Design review: a nanobody against a RelE/StbE family toxin

The target is a RelE/StbE family addiction module toxin from Synergistes jonesii.

Target sequence: MGKYSVRLKKSEEKALASFDASTQRAIAAKLLSLAKDPYPQGCKKIHGLKNTWRIRSGNFRIVYAVHEDILLILVIRIGDRKDVYKGM

Starting nanobody, numbered sequentially along the chain: QVQLVESGGGLVQAGGSLRLSCAASERTSSIFSMGWFRQAPGKEREFVAAILWIGDITDYADSVKGRFTISRDNNKNTISLQMNSLKPEDTAVYYCAAGPGPITSSNRSDVDHWGQGTQVTVSS

Modelled complex:
């Protein structure tokens, strides 16, 4: 069973801290689950980006890259579904 | 320069309770989660419990589930570990830990900061 480190970009740490408490809780639970399983049920691959995936938390999406060689998950974007893919 | 300071260790009889506390000297963006590990003589340091800084999401080692409760105080720089129904097997040095990602039973490499440790001794 793979064991992954999860890191967030600094911009996304700040974004997460700015969400309301219920959203923070839901997203934090998803981040903990990614540390245990990088490919949970319901994840979708983002084509055009190297080993990059997204999972849902209510109206929010978590976009993350999986670096299997060093057992690292980098959270690239957290945002509302209508905004999360802008500039990607 | 984050420093973690543990307190609350001691000697207690089996079945008893202790409450550990850990204060971080400052909150920085490099701390996403905090938690507790323990190391018994002759054994490797093992995960006990962790709490994510945002969302208060907790995780526990199977050996302590139902007996130990990790919490974060209203002062977000401090965590506590309430240890109930203590067993001699819980005897160890307990270390506060902090890191930039979720800390889990499988992922102690995410720990950037360790406390000095506090001894918990459970007599039979």

All structures and binding effects here are computed predictions, not experimental findings.

Trial 1. The binder's Asp56, a CDR2 residue that only grazes target Arg25, changes to Glu. The predicted effect is unfavorable for binding, and the starting design remains the incumbent. The variant has no reliably modelled position on the target. Glu keeps the negative charge and adds one methylene, and so marginal a contact does not explain the loss.

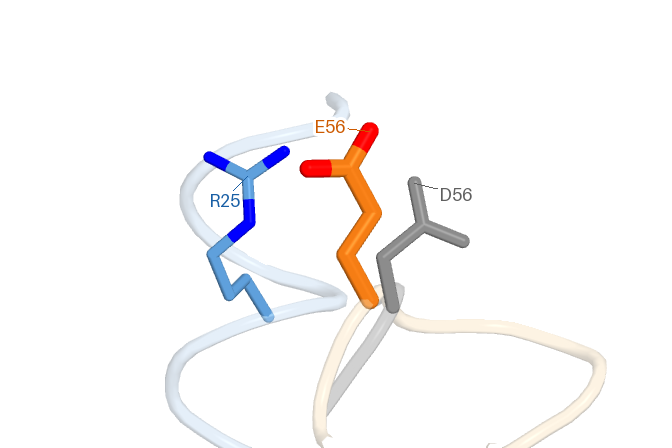
Asp56 to Glu beside target Arg25, with the old side chain in gray, the new one in orange and target residues in blue. These views use one predicted model apiece and draw its polar contacts as dashes; the text follows the consensus of the predictions, so the two can differ.

Trial 2. Two binder changes come together: Phe32 to Arg in CDR1 and Asp56 to Asn. Phe32 packs against target Leu8, Leu16 and Leu31, while Asp56 brushes Arg25. The variant's predicted grip on the target is much looser than before, and both changes are dropped. Its placement is uncertain. A charged group among leucines is a plausible cause, although the Asn may contribute.

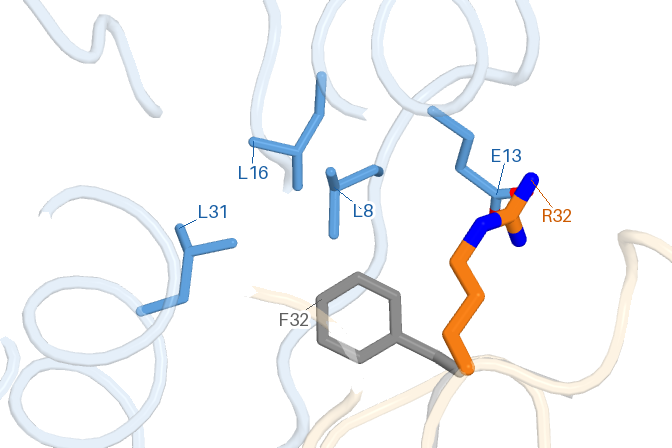
Phe32 to Arg, overlaid on the incumbent's pose, with target Leu8, Glu13, Leu16 and Leu31.

Trial 3. The binder's Asp110, in CDR3, changes to Thr. The Asp rests against target Ser5, hydrogen-bonds to it and forms a salt bridge with Arg7. Following the change, the modelled complex shows impaired binding, so Asp stays. No dependable contacts emerge. Thr can still hydrogen-bond, but it probably lacks the charge and reach that suit this part of the target's strand.

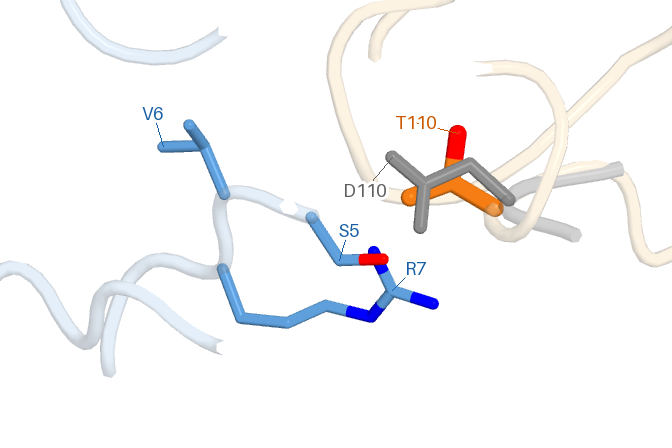
Asp110 to Thr, overlaid on the incumbent's pose, with target Ser5, Val6 and Arg7.

Trial 4. The binder's Gly55, which makes a backbone hydrogen bond to target Arg25 from CDR2, changes to Gln. In terms of predicted binding, this makes the binder far inferior to the incumbent, and Gly is kept. The variant cannot be placed with confidence. Glycine allows close approach and unusual backbone angles, and the loop may need either to meet the target's helix.

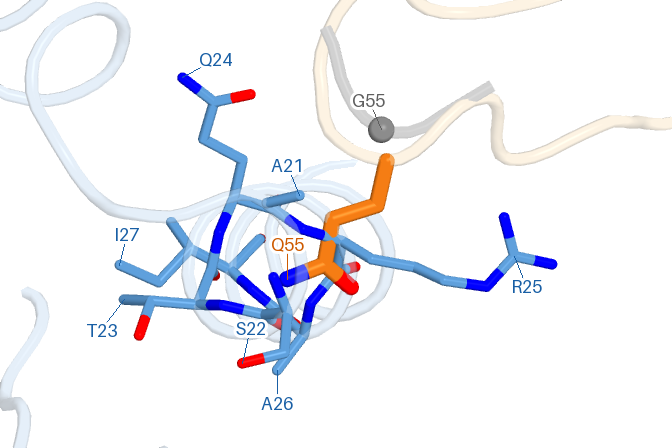
Gly55 to Gln, overlaid on the incumbent's pose, with target Ala21 through Ile27.

Trial 5. In the binder's CDR3, Gly101 changes to Leu and Asn107 to Tyr. Gly101 lightly touches target Val6 and Arg7, and Asn107 hydrogen-bonds to Ser5 and the backbone of Tyr4. Predicted binding is far worse than the incumbent's, and neither change is retained. The binding mode is unresolved. Leu could constrain the loop, or Tyr could disrupt the amide's hydrogen bonds, and the trial cannot separate the two.

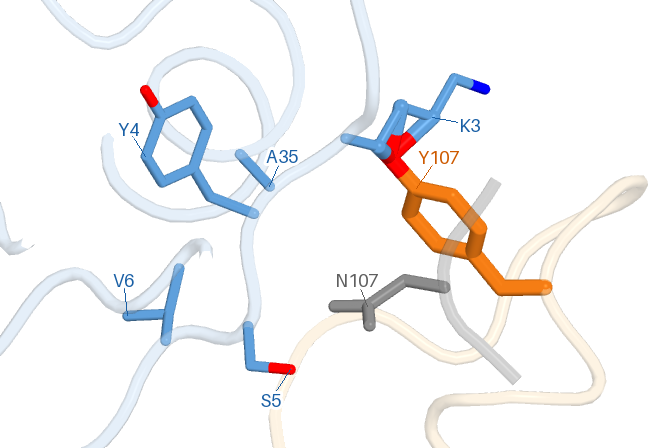
Asn107 to Tyr, with target Lys3, Tyr4, Ser5, Val6 and Ala35.

Trial 6. The binder's Gly55, with its backbone hydrogen bond to target Arg25, changes to Ile. The computed effect is strongly unfavorable for binding, and the incumbent stands. There is again no trustworthy pose. Since polar Gln and hydrophobic Ile fare alike, the likely difficulty is having a sizeable side chain here, whatever its chemistry.

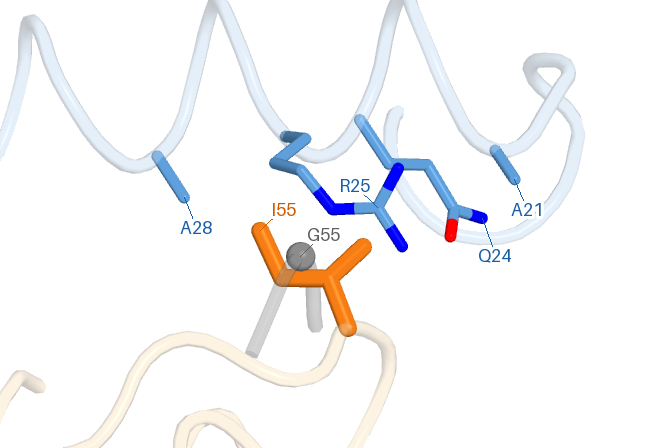
Gly55 to Ile, with target Ala21, Gln24, Arg25 and Ala28.

Trial 7. The binder's Leu52, which packs against target Ala28 from CDR2, changes to His. The variant's modelled grip is far looser than before, so Leu remains. Its contacts cannot be assigned. Ala28 offers only a methyl group on a helix face, and a rigid, polar ring may fit that space less well than a compact aliphatic side chain.

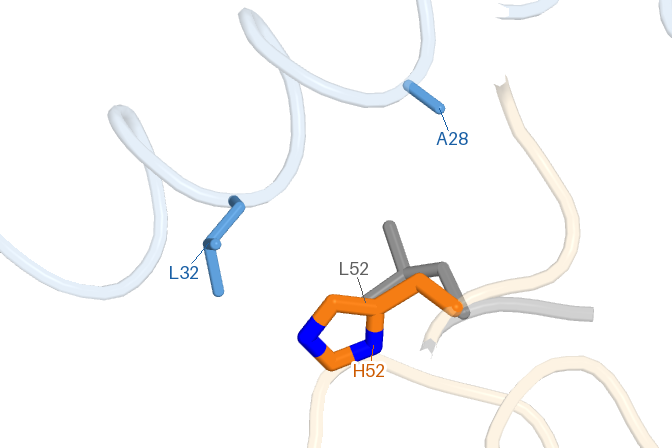
Leu52 to His, overlaid on the incumbent's pose, with target Ala28 and Leu32.

Trial 8. The binder's Ser106, a CDR3 residue lying against target Lys3, changes to Arg. Following the change, the complex is predicted to show impaired binding, and Ser is kept. No convincing arrangement is found. A long, positive side chain next to a lysine could cause repulsion or crowding.

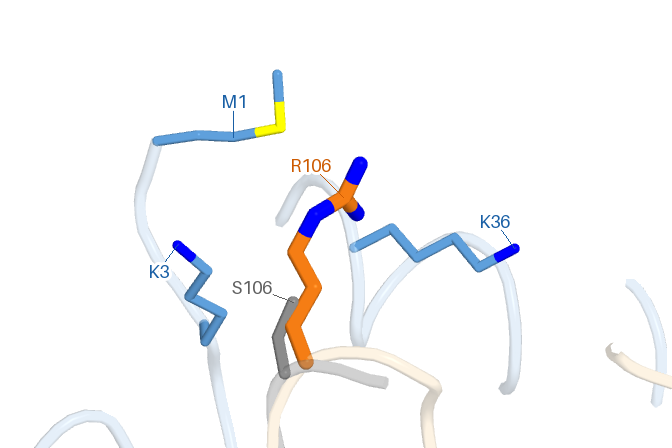
Ser106 to Arg, overlaid on the incumbent's pose, with target Met1, Lys3 and Lys36.

Trial 9. The binder's Phe32 changes to Tyr and its Pro100, in CDR3, to Glu. Phe32 sits against target Leu8, Leu16 and Leu31, and Pro100 against Arg7. In terms of computed binding, the pair leaves the binder far inferior to the incumbent and is discarded. The variant's orientation is uncertain. Tyr may push a hydroxyl into a nonpolar patch, or losing proline may loosen CDR3 by more than a charge pair with Arg7 could repay.

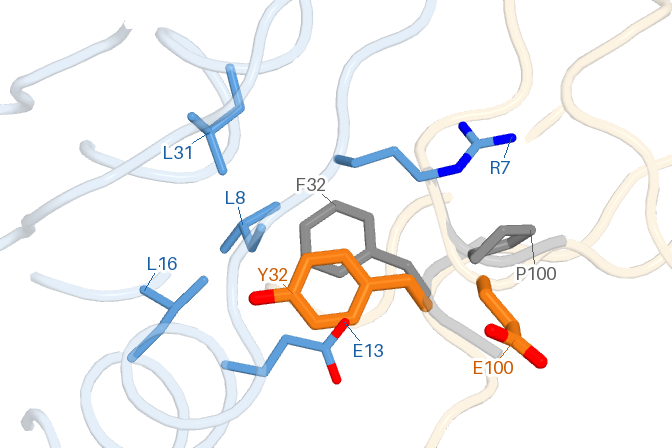
Phe32 to Tyr and Pro100 to Glu, overlaid on the incumbent's pose, with target Arg7, Leu8, Glu13, Leu16 and Leu31.

Trial 10. The binder's Ile54, which packs from CDR2 against target Leu16, Ala17 and Gln24, changes to Thr. Expected binding is much worse than the incumbent's, and Ile stays. The model gives no firm pose. Thr keeps the branched shape but is smaller and polar, which suggests that the target needs hydrophobic bulk between these helical stretches.

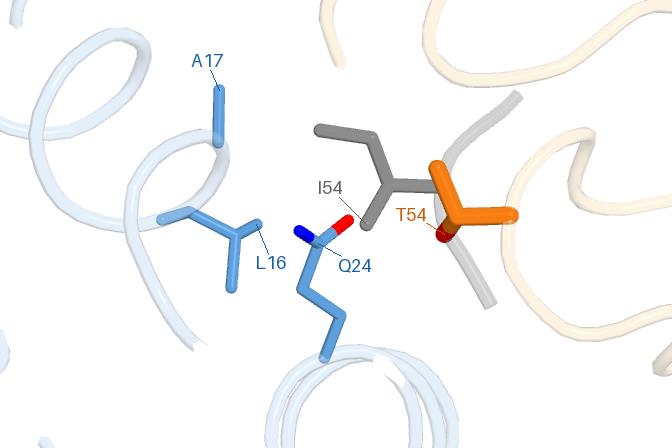
Ile54 to Thr, with target Leu16, Ala17 and Gln24.

Trial 11. The binder's Ser109, in CDR3 and only just in contact with target Ser5 and Arg7, changes to Arg. The predicted effect is favorable for binding, and this variant becomes the incumbent. Arg109 hydrogen-bonds to the backbone of target Ile70, and elsewhere binder Ser29 gains a hydrogen bond to target Lys10. The long side chain probably helps by delivering a hydrogen-bond donor to a target loop that Ser cannot reach.

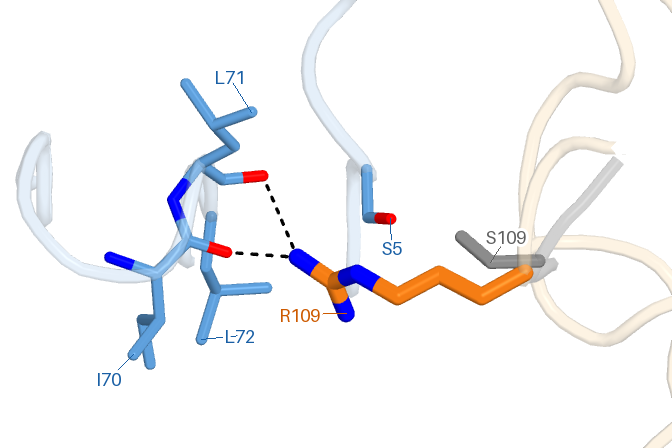
Ser109 to Arg, with target Ser5, Ile70, Leu71 and Leu72.

Trial 12. With Arg109 in place, the binder's Leu52 changes to Phe and Asp110 to Asn. Leu52 contacts target Ala28, while Asp110 engages Ser5 and pairs with Arg7. The predicted grip is much looser than before, and both changes are set aside. The interface cannot be defined. Phe, like His, puts a ring at position 52, and Asn, like Thr, removes the charge at 110, so either could be responsible.

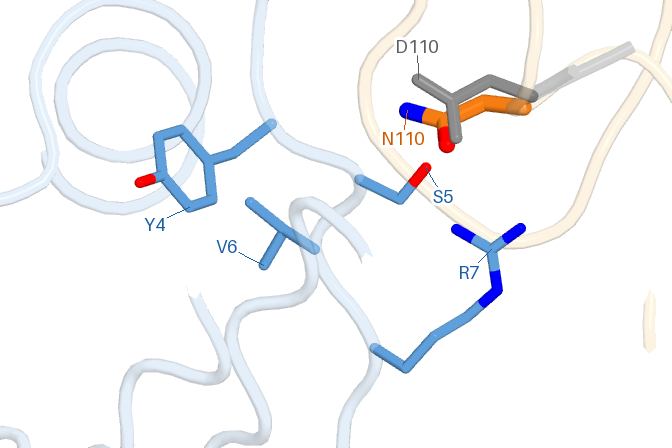
Asp110 to Asn, overlaid on the incumbent's pose, with target Tyr4, Ser5, Val6 and Arg7.

Trial 13. The binder's Phe32 changes to Ile and Gly101 to Asn. In the incumbent, Phe32 packs against target Leu8 and Leu16, and Gly101 skims Val6 and Arg7. Following these changes, the modelled complex shows severely impaired binding, so neither is carried forward. No placement is reliable. Ile is hydrophobic but may not fill the ring's space, while Asn may hinder a turn that depends on glycine. Neither position is isolated.

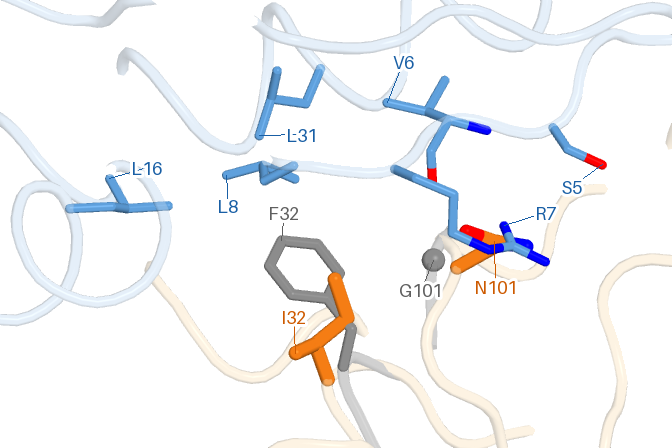
Phe32 to Ile and Gly101 to Asn, overlaid on the incumbent's pose, with target Ser5 through Leu8, Leu16 and Leu31.

Trial 14. The binder's Asp59, in CDR2, changes to Tyr and Pro102, in CDR3, to Leu. Asp59 lies against target Leu32 and forms a salt bridge with Lys36, while Pro102 packs against Val6. In terms of predicted binding, the pair makes the binder superior to the incumbent, which it replaces. Tyr59 keeps the Leu32 contact without the salt bridge. Leu102 packs against target Val6, Leu31 and Leu32 and makes a backbone-to-backbone hydrogen bond with Val6. Elsewhere, binder Ser29 now bonds to Lys10 through the backbone, Phe32 trades Leu16 for Glu13, Ile57 gains Gln24, and Leu52 eases away from Ala28. Replacing proline frees a backbone NH, and both new side chains suit a nonpolar surface. These are plausible reasons, but the credit belongs to the pair.

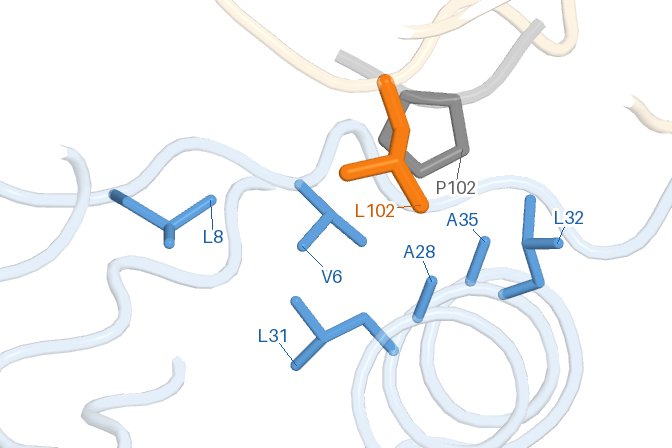
Pro102 to Leu, with target Val6, Leu8, Ala28, Leu31, Leu32 and Ala35.

Trial 15. The binder's Leu102, which touches target Val6, Leu31 and Leu32 and bonds to the Val6 backbone, changes to Phe. Computed binding is better than the incumbent's, and the variant takes its place. Phe102 preserves those interactions and also reaches target Ala28. The larger ring probably fills the hydrophobic space between strand and helix more completely.

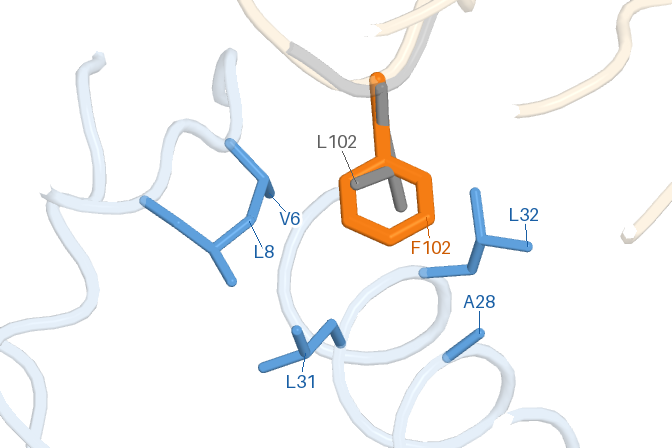
Leu102 to Phe, with target Val6, Leu8, Ala28, Leu31 and Leu32.

Trial 16. The binder's Tyr59 returns to Asp and Arg109 to Ser. Tyr59 packs against target Leu32. Arg109 by now hydrogen-bonds to target Ser5 and the Ile70 backbone, makes a backbone hydrogen bond to Arg7 and rests on Leu71. The predicted effect is strongly unfavorable for binding, so Tyr59 and Arg109 stay. Even with Phe102 present, the pose is uncertain. Losing Arg109 probably matters, given trial 11, but the share due to Tyr59 is unknown.

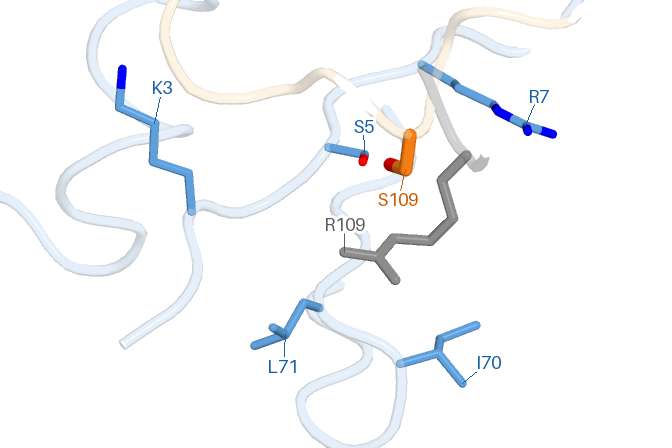
Arg109 to Ser, overlaid on the incumbent's pose, with target Lys3, Ser5, Arg7, Ile70 and Leu71.

Trial 17. The binder's Leu52, now in only faint contact with target Ala28, changes to Arg. The variant's expected grip is far looser than before, and Leu is retained. The model settles on no clear complex. So light a contact does not account for the loss. As His, Phe and Arg are all larger than Leu, the position may have little spare room or may help support the binder's own loops.

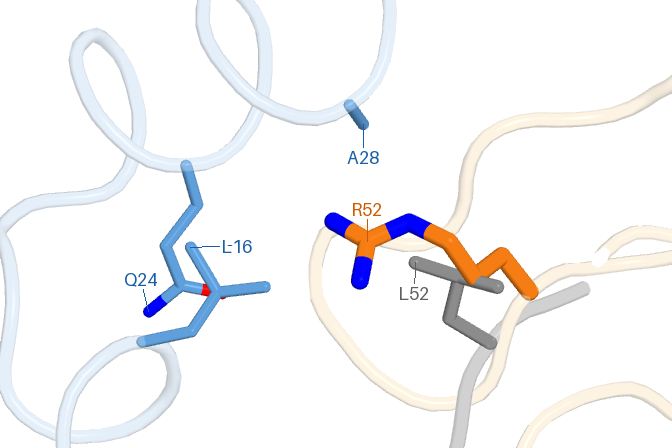
Leu52 to Arg, overlaid on the incumbent's pose, with target Leu16, Gln24 and Ala28.

The best design overall comes from trial 15 and carries Asp59 to Tyr, Pro102 to Phe and Ser109 to Arg. It is predicted to bind far better than the starting design, and its interface is modelled with confidence.

Final sequence: QVQLVESGGGLVQAGGSLRLSCAASERTSSIFSMGWFRQAPGKEREFVAAILWIGDITYYADSVKGRFTISRDNNKNTISLQMNSLKPEDTAVYYCAAGPGFITSSNRRDVDHWGQGTQVTVSS

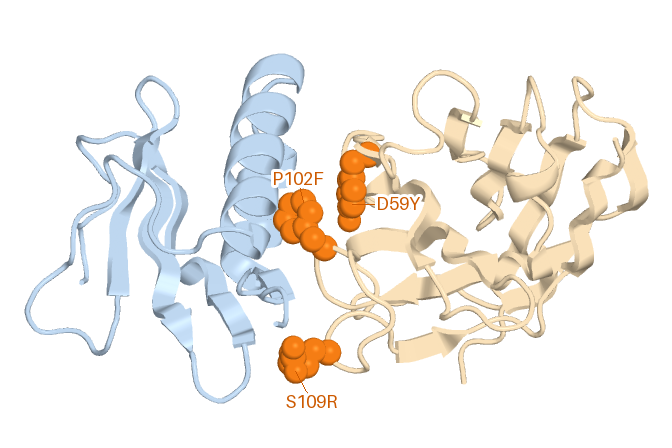
The final complex, with the target in pale blue, the binder in pale orange and side chains that differ from the start as orange spheres.

The predictions favor a binder that covers the target's hydrophobic strand and helix surfaces and hydrogen-bonds along the strand's edge. At binder position 102 they favor Phe, with its ring against target Val6, Ala28, Leu31 and Leu32 and its backbone bonded to Val6. Binder Ile54 supplies nonpolar bulk at target Leu16 and Ala17, and Ile57, which is never varied, covers Gln24, Arg25 and Ala28. Binder Phe32 on target Leu8 and Glu13, Tyr59 on Leu32 and Pro100 on Arg7 are worth keeping, although none is tested alone.

On the polar side, the predictions favor the long reach of binder Arg109 to target Ser5, Ile70 and Leu71, with a backbone bond to Arg7. They also favor Asp at binder position 110, which ends up hydrogen-bonded to target Ser5. Binder Ser29 adds a backbone bond to target Lys10. The starting salt bridges to target Arg7 and Lys36 are absent from the final interface, so neither appears essential.

The binder changes to avoid, on these predictions, are a bulky residue at Gly55, a larger or polar one at Leu52, a smaller polar one at Ile54, Glu at Asp56, Thr at Asp110, and Arg at Ser106 beside target Lys3. Replacing binder Gly101 or Asn107 also calls for caution, though that evidence comes only from paired changes.